# Design review: substitutions in a minibinder against a DUF3617 family protein

The target is a DUF3617 family protein from Brevundimonas, and the sequence used here may be one domain of it.

Target sequence: MAKRRAFLAGGLAACALCGTALAQAAPPITGGEVAGDWMLKITPAERQDLNISFKSKSGNQLDFPLTVTPQPRGRLSCVLDGDPADCRIRDGKLVVVMASGGVRMTFTLTGRSRGGFQGDASLRVRLLPIGGHIGAVTMARRS

Its binding site combines β-strands and neighbouring loops, with both nonpolar and charged side chains. The binder is a 63-residue miniprotein with three strands followed by two helices.

Starting binder sequence: MKKKTRVRISHRRLSDDYIEFSFLFLFPGGSQLEPSITIPVTSVTDYSPEEQKELADKIDKSQ

Predicted structure:
């Protein structure tokens, strides 16, 4: 169990198929499906190797309006609470990226839920060996 | 032209063994989000405590 160095510990052929979502592949998310006005909500990840928290106080929110507008040639135009965030469909997933000052936040919507989508929030920081999954994300219709 | 999320990085040493980094995201629409991550000092493996502080200080200034 090489503890946390627990690399894939074997990622055997069975593990390749354990990606049931991969073998059973959820239907690809399309630009048409994600078009419109949404509310994107983030909850802190519960990780055994890192203590992650989201500071909460007046003015801090865990939900943000997201507007997705389809563009020619399959591109997307996204606005996340006023930020023209880079967004695209990649490998059947909606990927929304915000980057500033050597910090990169990525939202990856991979699953479908009642009324929307769900996925992951990850953080990468240049020059620091910290990064990866920091939260869960849901994306729900605003109307 | 300033229609981009801004990020402020800060840090504090919680103990001899742990550093907390905080990343304040300031959205153009007025929302704020501030994840904080606490890591062992040893996760910044090639630096002395003084060098780790120097690195964190440079991050804080890079704004």
């Amino acid at each position: 169990m090489a503890k946390r160095r627990a690399f894939l510990a074997g990622g055997l052929a069975a593990c390749a198929l354990c990606g049931t979502a991969l073998a059973q592949a959820a239907p690809p998310i399309t630009g048409g499906e994600v078009a419109g006005d949404w509310m994107l909500k983030i909850t802190p990840a519960e990780r055994q190797d890192l203590n992650i928290s989201f500071k909460s106080k007046s003015g801090n929110q865990l939900d943000f309006p997201l507007t997705v507008t389809p563009q020619p040639r399959g591109r997307l135009s996204c606005v996340l609470d006023g930020d023209p965030a880079d967004c695209r469909i990649r490998d059947g997933k909606l990927v929304v990226v915000m980057a500033s000052g050597g910090v990169r936040m990525t939202f990856t919507l991979t699953g479908r839920s009642r009324g929307g989508f769900q996925g992951d929030a990850s953080l990468r920081v240049r020059l620091l060996p910290i990064g990866g999954h920091i939260g869960a994300v849901t994306m729900a219709r605003r109307s | 032209m300033k229609k981009k999320t801004r990020v402020r990085i800060s840090h504090r040493r919680l103990s001899d063994d742990y550093i907390e980094f905080s990343f304040l995201f300031l959205f153009p629409g007025g929302s704020q989000l501030e994840p904080s991550i606490t890591i062992p000092v040893t996760s910044v493996t090639d630096y002395s405590p003084e060098e780790q502080k120097e690195l964190a200080d440079k991050i804080d200034k890079s704004q």

Each mutant is made from the working design, the best variant so far, and compared with it. All structures and outcomes are computed predictions of the interface, not measurements.

## S43A

Relative to the working design, S43A is predicted to bind about the same. Binder Ser43, in the first helix, only grazes target Pro129, and alanine does likewise. The hydroxyl appears to contribute little, and serine stays.

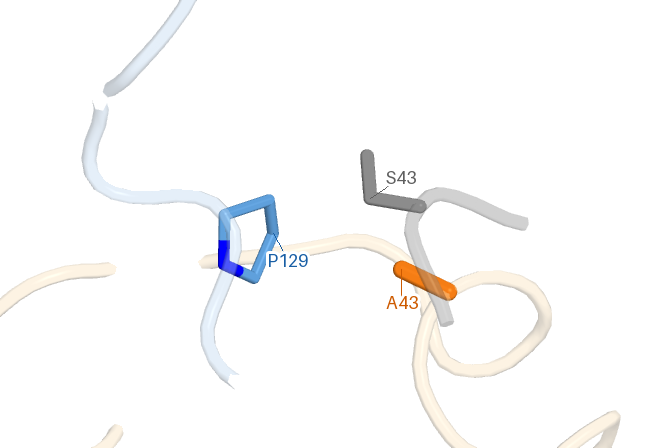
S43A beside target Pro129, with the old side chain gray, the new one orange and target residues blue, as in all the close-ups. In every panel, a dashed line is a polar contact in that particular model; the text follows the consensus of the predictions, so the two can differ.

## I37F

The I37F mutant has higher predicted affinity than the working design. In the binder's third strand, Ile37 rests against target Leu50. Phenylalanine keeps that contact and also reaches target Leu123, Ile130, Gly131 and Ile134, suggesting that the larger ring fills a hydrophobic space that isoleucine cannot span. Elsewhere, some hydrogen bonds are exchanged and binder Phe23 gains contact with target Val103. I37F is carried forward.

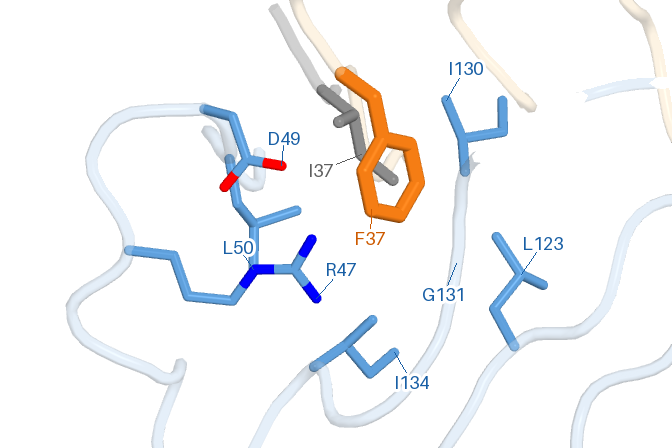
I37F among target residues including Leu50, Leu123, Ile130 and Ile134.

## Q32N

Modelling places Q32N level with the working design. Binder Gln32, in the third strand, lies against target Lys55 and pairs with it backbone to backbone. The shorter asparagine preserves both interactions and adds a side-chain hydrogen bond to the same backbone, without evident benefit. Glutamine is retained.

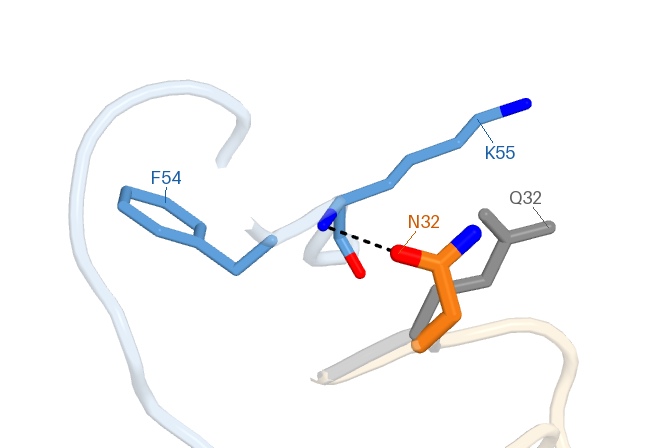
Q32N next to target Phe54 and Lys55.

## E54D

Against the target, E54D is expected to perform on par with the working design. Binder Glu54, in the second helix, forms a salt bridge with target Arg126 and touches Leu127. Aspartate keeps the charge but is shorter and makes no lasting contact. The salt bridge may be worth little, or a new contact between binder Phe21 and target Ile130 may compensate. Glutamate stays.

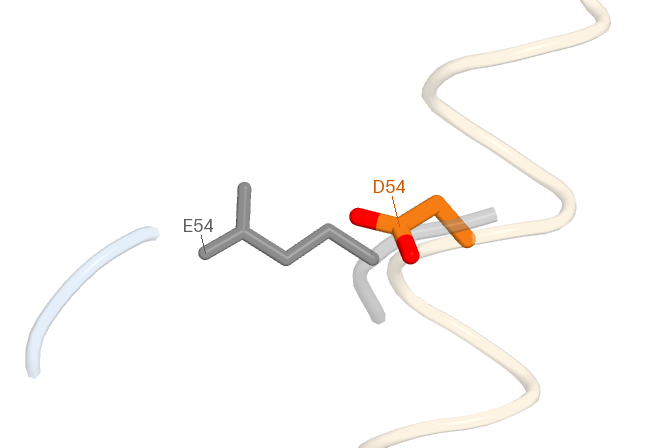
E54D, with the old binder overlaid on the new pose and no target residue near enough to draw.

## K3R

With K3R in place, predicted binding stays level. Lysine and arginine at this position in the binder's opening loop both sit at the fringe of target Gly82, Asp83 and Pro84. Exchanging one positive group for another creates no firm interaction, and the substitution is set aside.

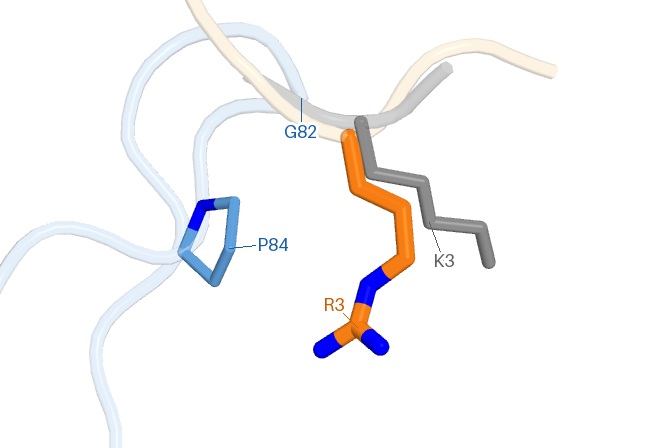
K3R near target Gly82 and Pro84.

## S31Q

Compared with the working design, S31Q is predicted to bind equally well. Binder Ser31, in the third strand, touches target Phe64 and hydrogen-bonds to Asp81 through both side chain and backbone. Glutamine gives up that side-chain bond but reaches target Ser56 and bonds to Asp63 and the Lys57 backbone. The cost of ordering and desolvating a longer polar group may offset these additions. Serine remains.

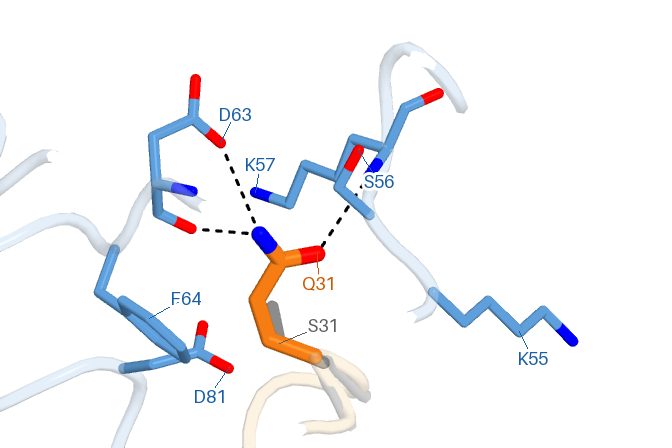
S31Q with target residues including Ser56, Lys57, Asp63, Phe64 and Asp81.

## P28S

The computed affinity of P28S is similar to that of the working design. Binder Pro28, in the loop between the second and third strands, sits against target Gly82 and Asp83. Serine keeps the first contact and replaces the second with hydrogen bonds, apparently an even trade. Proline is kept.

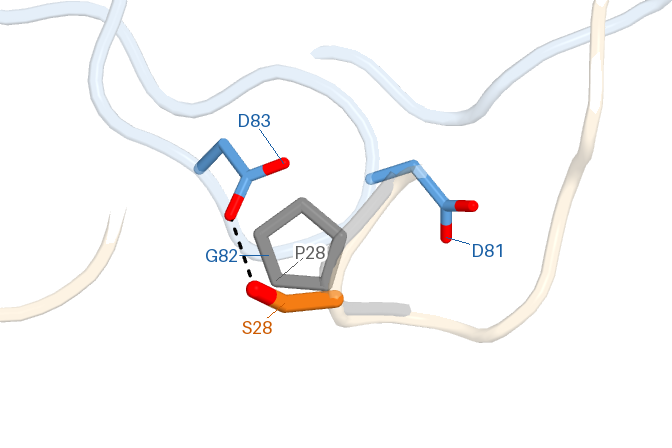
P28S alongside target Asp81, Gly82 and Asp83.

## V44F

The prediction ranks V44F above the working design. Binder Val44, in the first helix, scarcely reaches target Leu128, whereas phenylalanine lies against both Leu128 and Pro129. Covering this nonpolar target loop is a plausible source of the gain, although contacts also shift around the binder's third strand. V44F joins I37F in the working design.

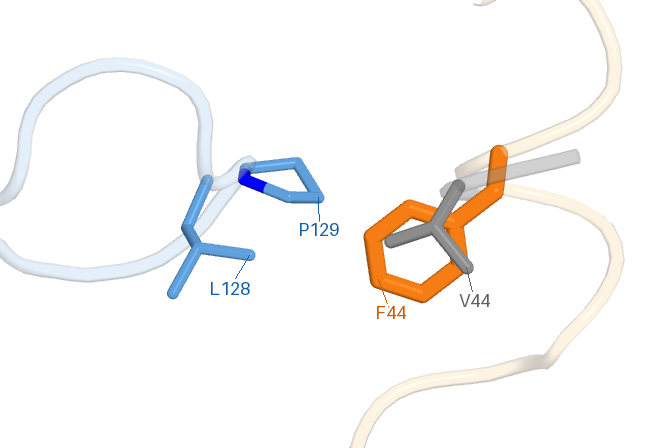
V44F beside target Leu128 and Pro129.

## E34G

Against the target, E34G is predicted to perform far worse than the working design. Binder Glu34, in the third strand, has only marginal contact with target Ser53 in this model, and glycine actually gains backbone hydrogen bonds there, so the local contacts do not explain the drop. Glycine's flexibility may destabilize the strand. Farther away, binder Phe23 loses target Ile130, and binder Phe27 loses target Leu80 and Asp81. Glutamate stays.

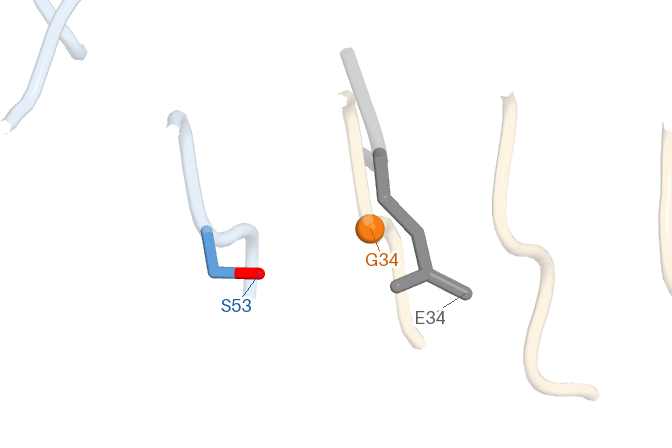
E34G next to target Ser53.

## F37Y

With F37Y in place, predicted binding falls. Tyrosine at binder position 37 still meets target Leu50, Leu123 and Ile130, but exchanges Ile134 for Gly131. Binder Glu51 also loses contact with target Leu127. The added hydroxyl finds no hydrogen-bond partner on the target and is probably costly to bury among nonpolar side chains. Phenylalanine is retained.

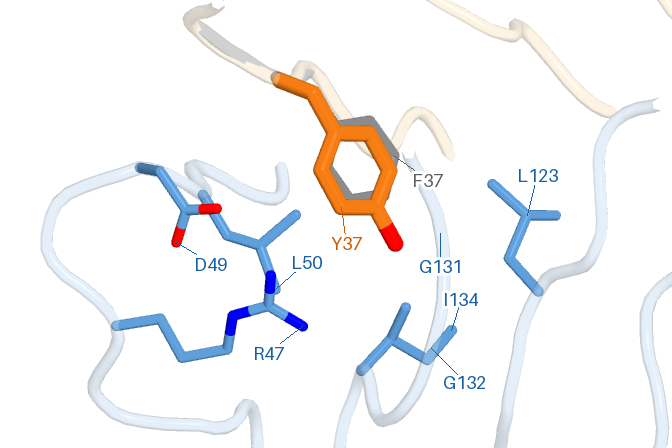
F37Y among target residues including Leu50, Leu123, Gly131 and Ile134.

## K58M

Relative to the working design, K58M is expected to bind better. Binder Lys58, in the second helix, only brushes target Gly101, Gly102 and Arg126. Methionine settles against them, and nearby binder Leu55 gains contact with target Leu127. A neutral, flexible side chain likely suits this surface better than a positive charge beside an arginine. K58M is carried forward.

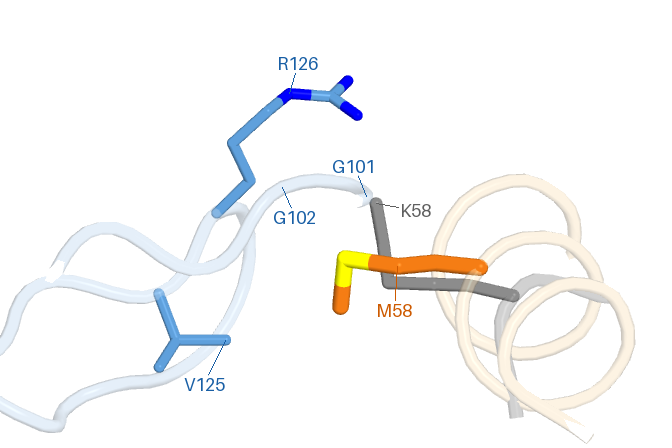
K58M with target Gly101, Gly102, Val125 and Arg126.

## F37D

The F37D mutant has far lower predicted affinity than the working design. Aspartate loses the ring's contacts with target Leu50, Leu123, Ile130 and Ile134, leaving only a glancing approach to Asn51. Binder Ile9 and Phe23 also part from target Val103. A short, charged group seems even less suited to this hydrophobic patch than tyrosine, and phenylalanine stays.

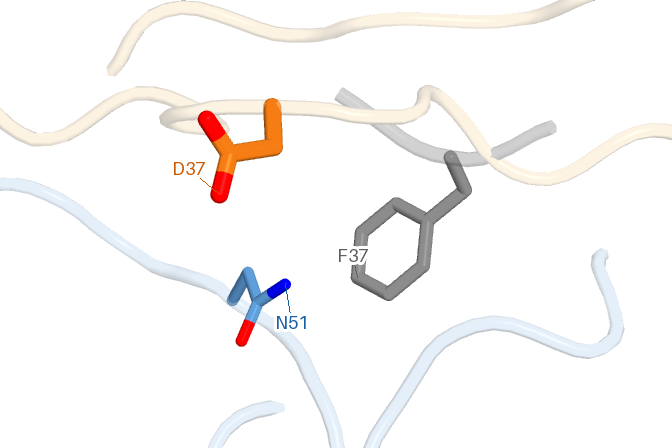
F37D near target Asn51, with the old binder overlaid on the new pose.

## S36F

Modelling puts S36F level with the working design. Binder Ser36, in the third strand, pairs with the backbone of target Asn51. Phenylalanine preserves that bond and adds packing against the same residue. A ring beside a polar asparagine probably buries little useful nonpolar surface, so the backbone may matter more here. Serine is kept.

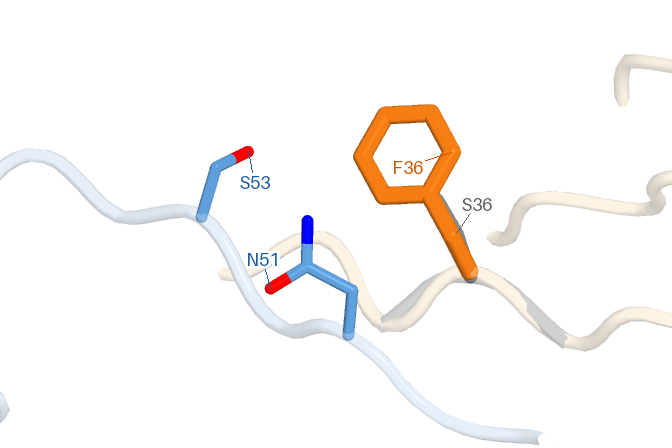
S36F beside target Asn51 and Ser53.

## F23K

Against the target, F23K is modelled as performing far worse than the working design. Binder Phe23, in the second strand, nestles among target Val103, Val125, Leu128 and Ile130. Lysine only skims Val125 and Leu128. The binder also shifts on the target, and its Thr5 loses its hydrogen bonds to target Asp83. Replacing a ring with a charge likely disrupts a central hydrophobic anchor. The substitution is dropped.

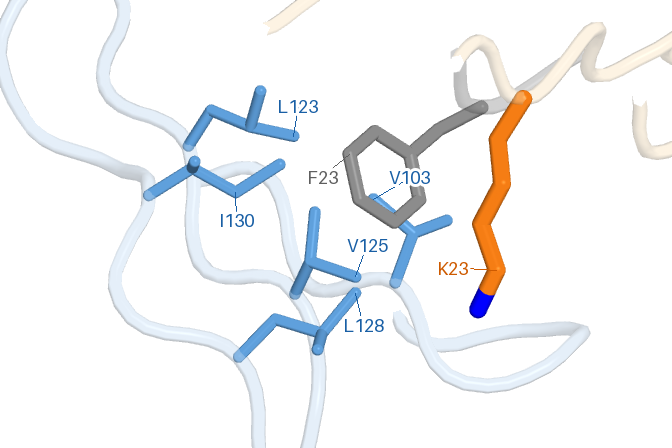
F23K among target Val103, Leu123, Val125, Leu128 and Ile130.

## S31K

With S31K in place, computed binding holds steady. Lysine keeps serine's contacts with target Phe54 and Phe64 and its backbone bond to Asp81. It loses the side-chain bond to target Asp81, but reaches Pro65 and forms a salt bridge with Asp63. As with glutamine here, extra polar contacts bring no clear advantage, and serine remains.

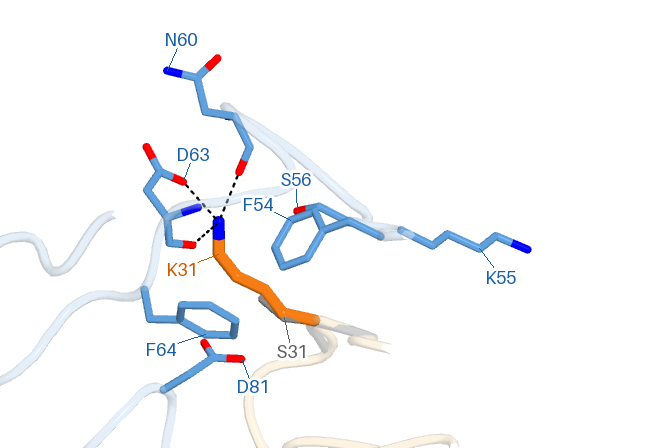
S31K with target residues including Phe54, Asp63, Phe64 and Asp81.

## E34P

Relative to the working design, E34P is predicted to bind far worse. In the current model, binder Glu34 pairs with the backbone of target Ser53. Proline, which lacks an amide hydrogen, loses that bond, and binder Ser31 loses its packing against target Phe64 and its backbone bond to Asp81. Proline and glycine are both poor strand formers, so disturbed strand geometry could account for both results. Glutamate is retained.

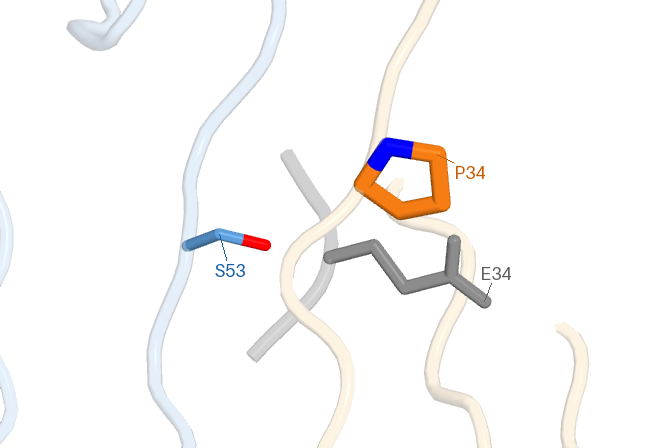
E34P next to target Ser53.

## T5A

The predicted affinity of T5A is similar to that of the working design. Binder Thr5, in the opening loop, hydrogen-bonds to target Asp83 through both backbone and hydroxyl. Alanine keeps the backbone bond and rests against the aspartate, suggesting that the hydroxyl is dispensable. Threonine stays.

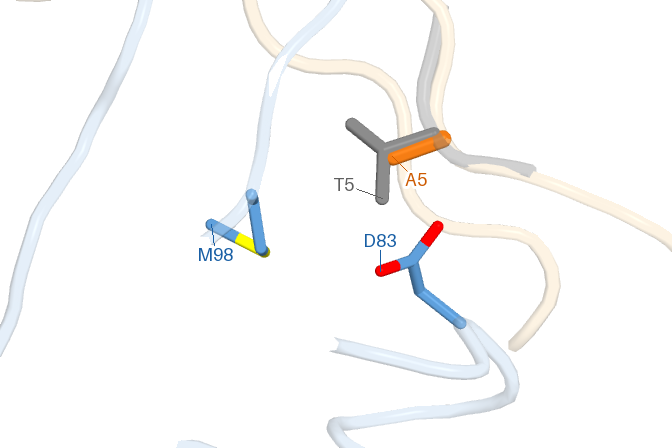
T5A near target Asp83 and Met98.

## The final design: I37F, V44F and K58M

The best design overall carries I37F, V44F and K58M. It is predicted to bind far better than the starting design, and its interface is modelled with confidence.

Final binder sequence: MKKKTRVRISHRRLSDDYIEFSFLFLFPGGSQLEPSFTIPVTSFTDYSPEEQKELADMIDKSQ

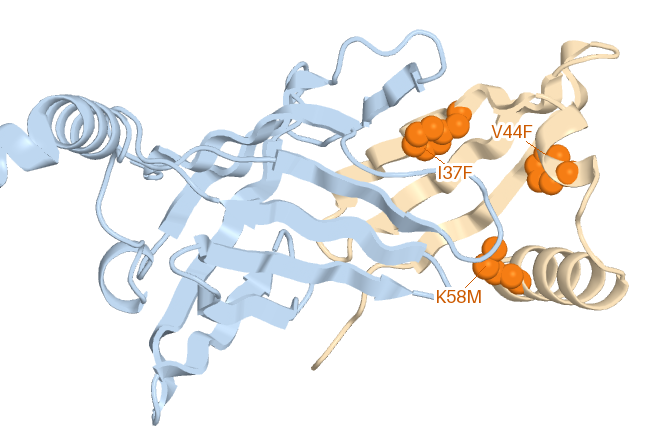
The final complex, with the target pale blue, the binder pale orange and the side chains changed by I37F, V44F and K58M as orange spheres.

## What the predictions favor

The predictions favor broad nonpolar coverage of the target's hydrophobic surface. Binder Phe23 covers target Val103, Val125, Leu128 and Ile130, while binder Phe37 spans target Leu50, Leu123, Ile130 and Ile134. From the helices, phenylalanine at binder position 44 reaches target Leu128, and methionine at binder position 58 fits beside target Gly101, Gly102 and Arg126. Binder Phe25, Phe27 and Leu33 extend the nonpolar face toward target Met105, Phe64 and Phe54, although no mutant tests them.

The models also favor a regular third strand, in which binder residues 32, 34, 36 and 38 pair with the backbones of target Lys55, Ser53, Asn51 and Asp49, respectively. Binder position 34 appears to need a residue that supports this geometry.

Binder positions 3, 5, 28, 31, 32, 36, 43 and 54 tolerate the substitutions tried, but added hydrogen bonds or a salt bridge among them bring no predicted gain. The changes to avoid in the binder are glycine or proline at 34, a charged side chain in place of Phe23 or Phe37, and even a hydroxyl on the ring at 37.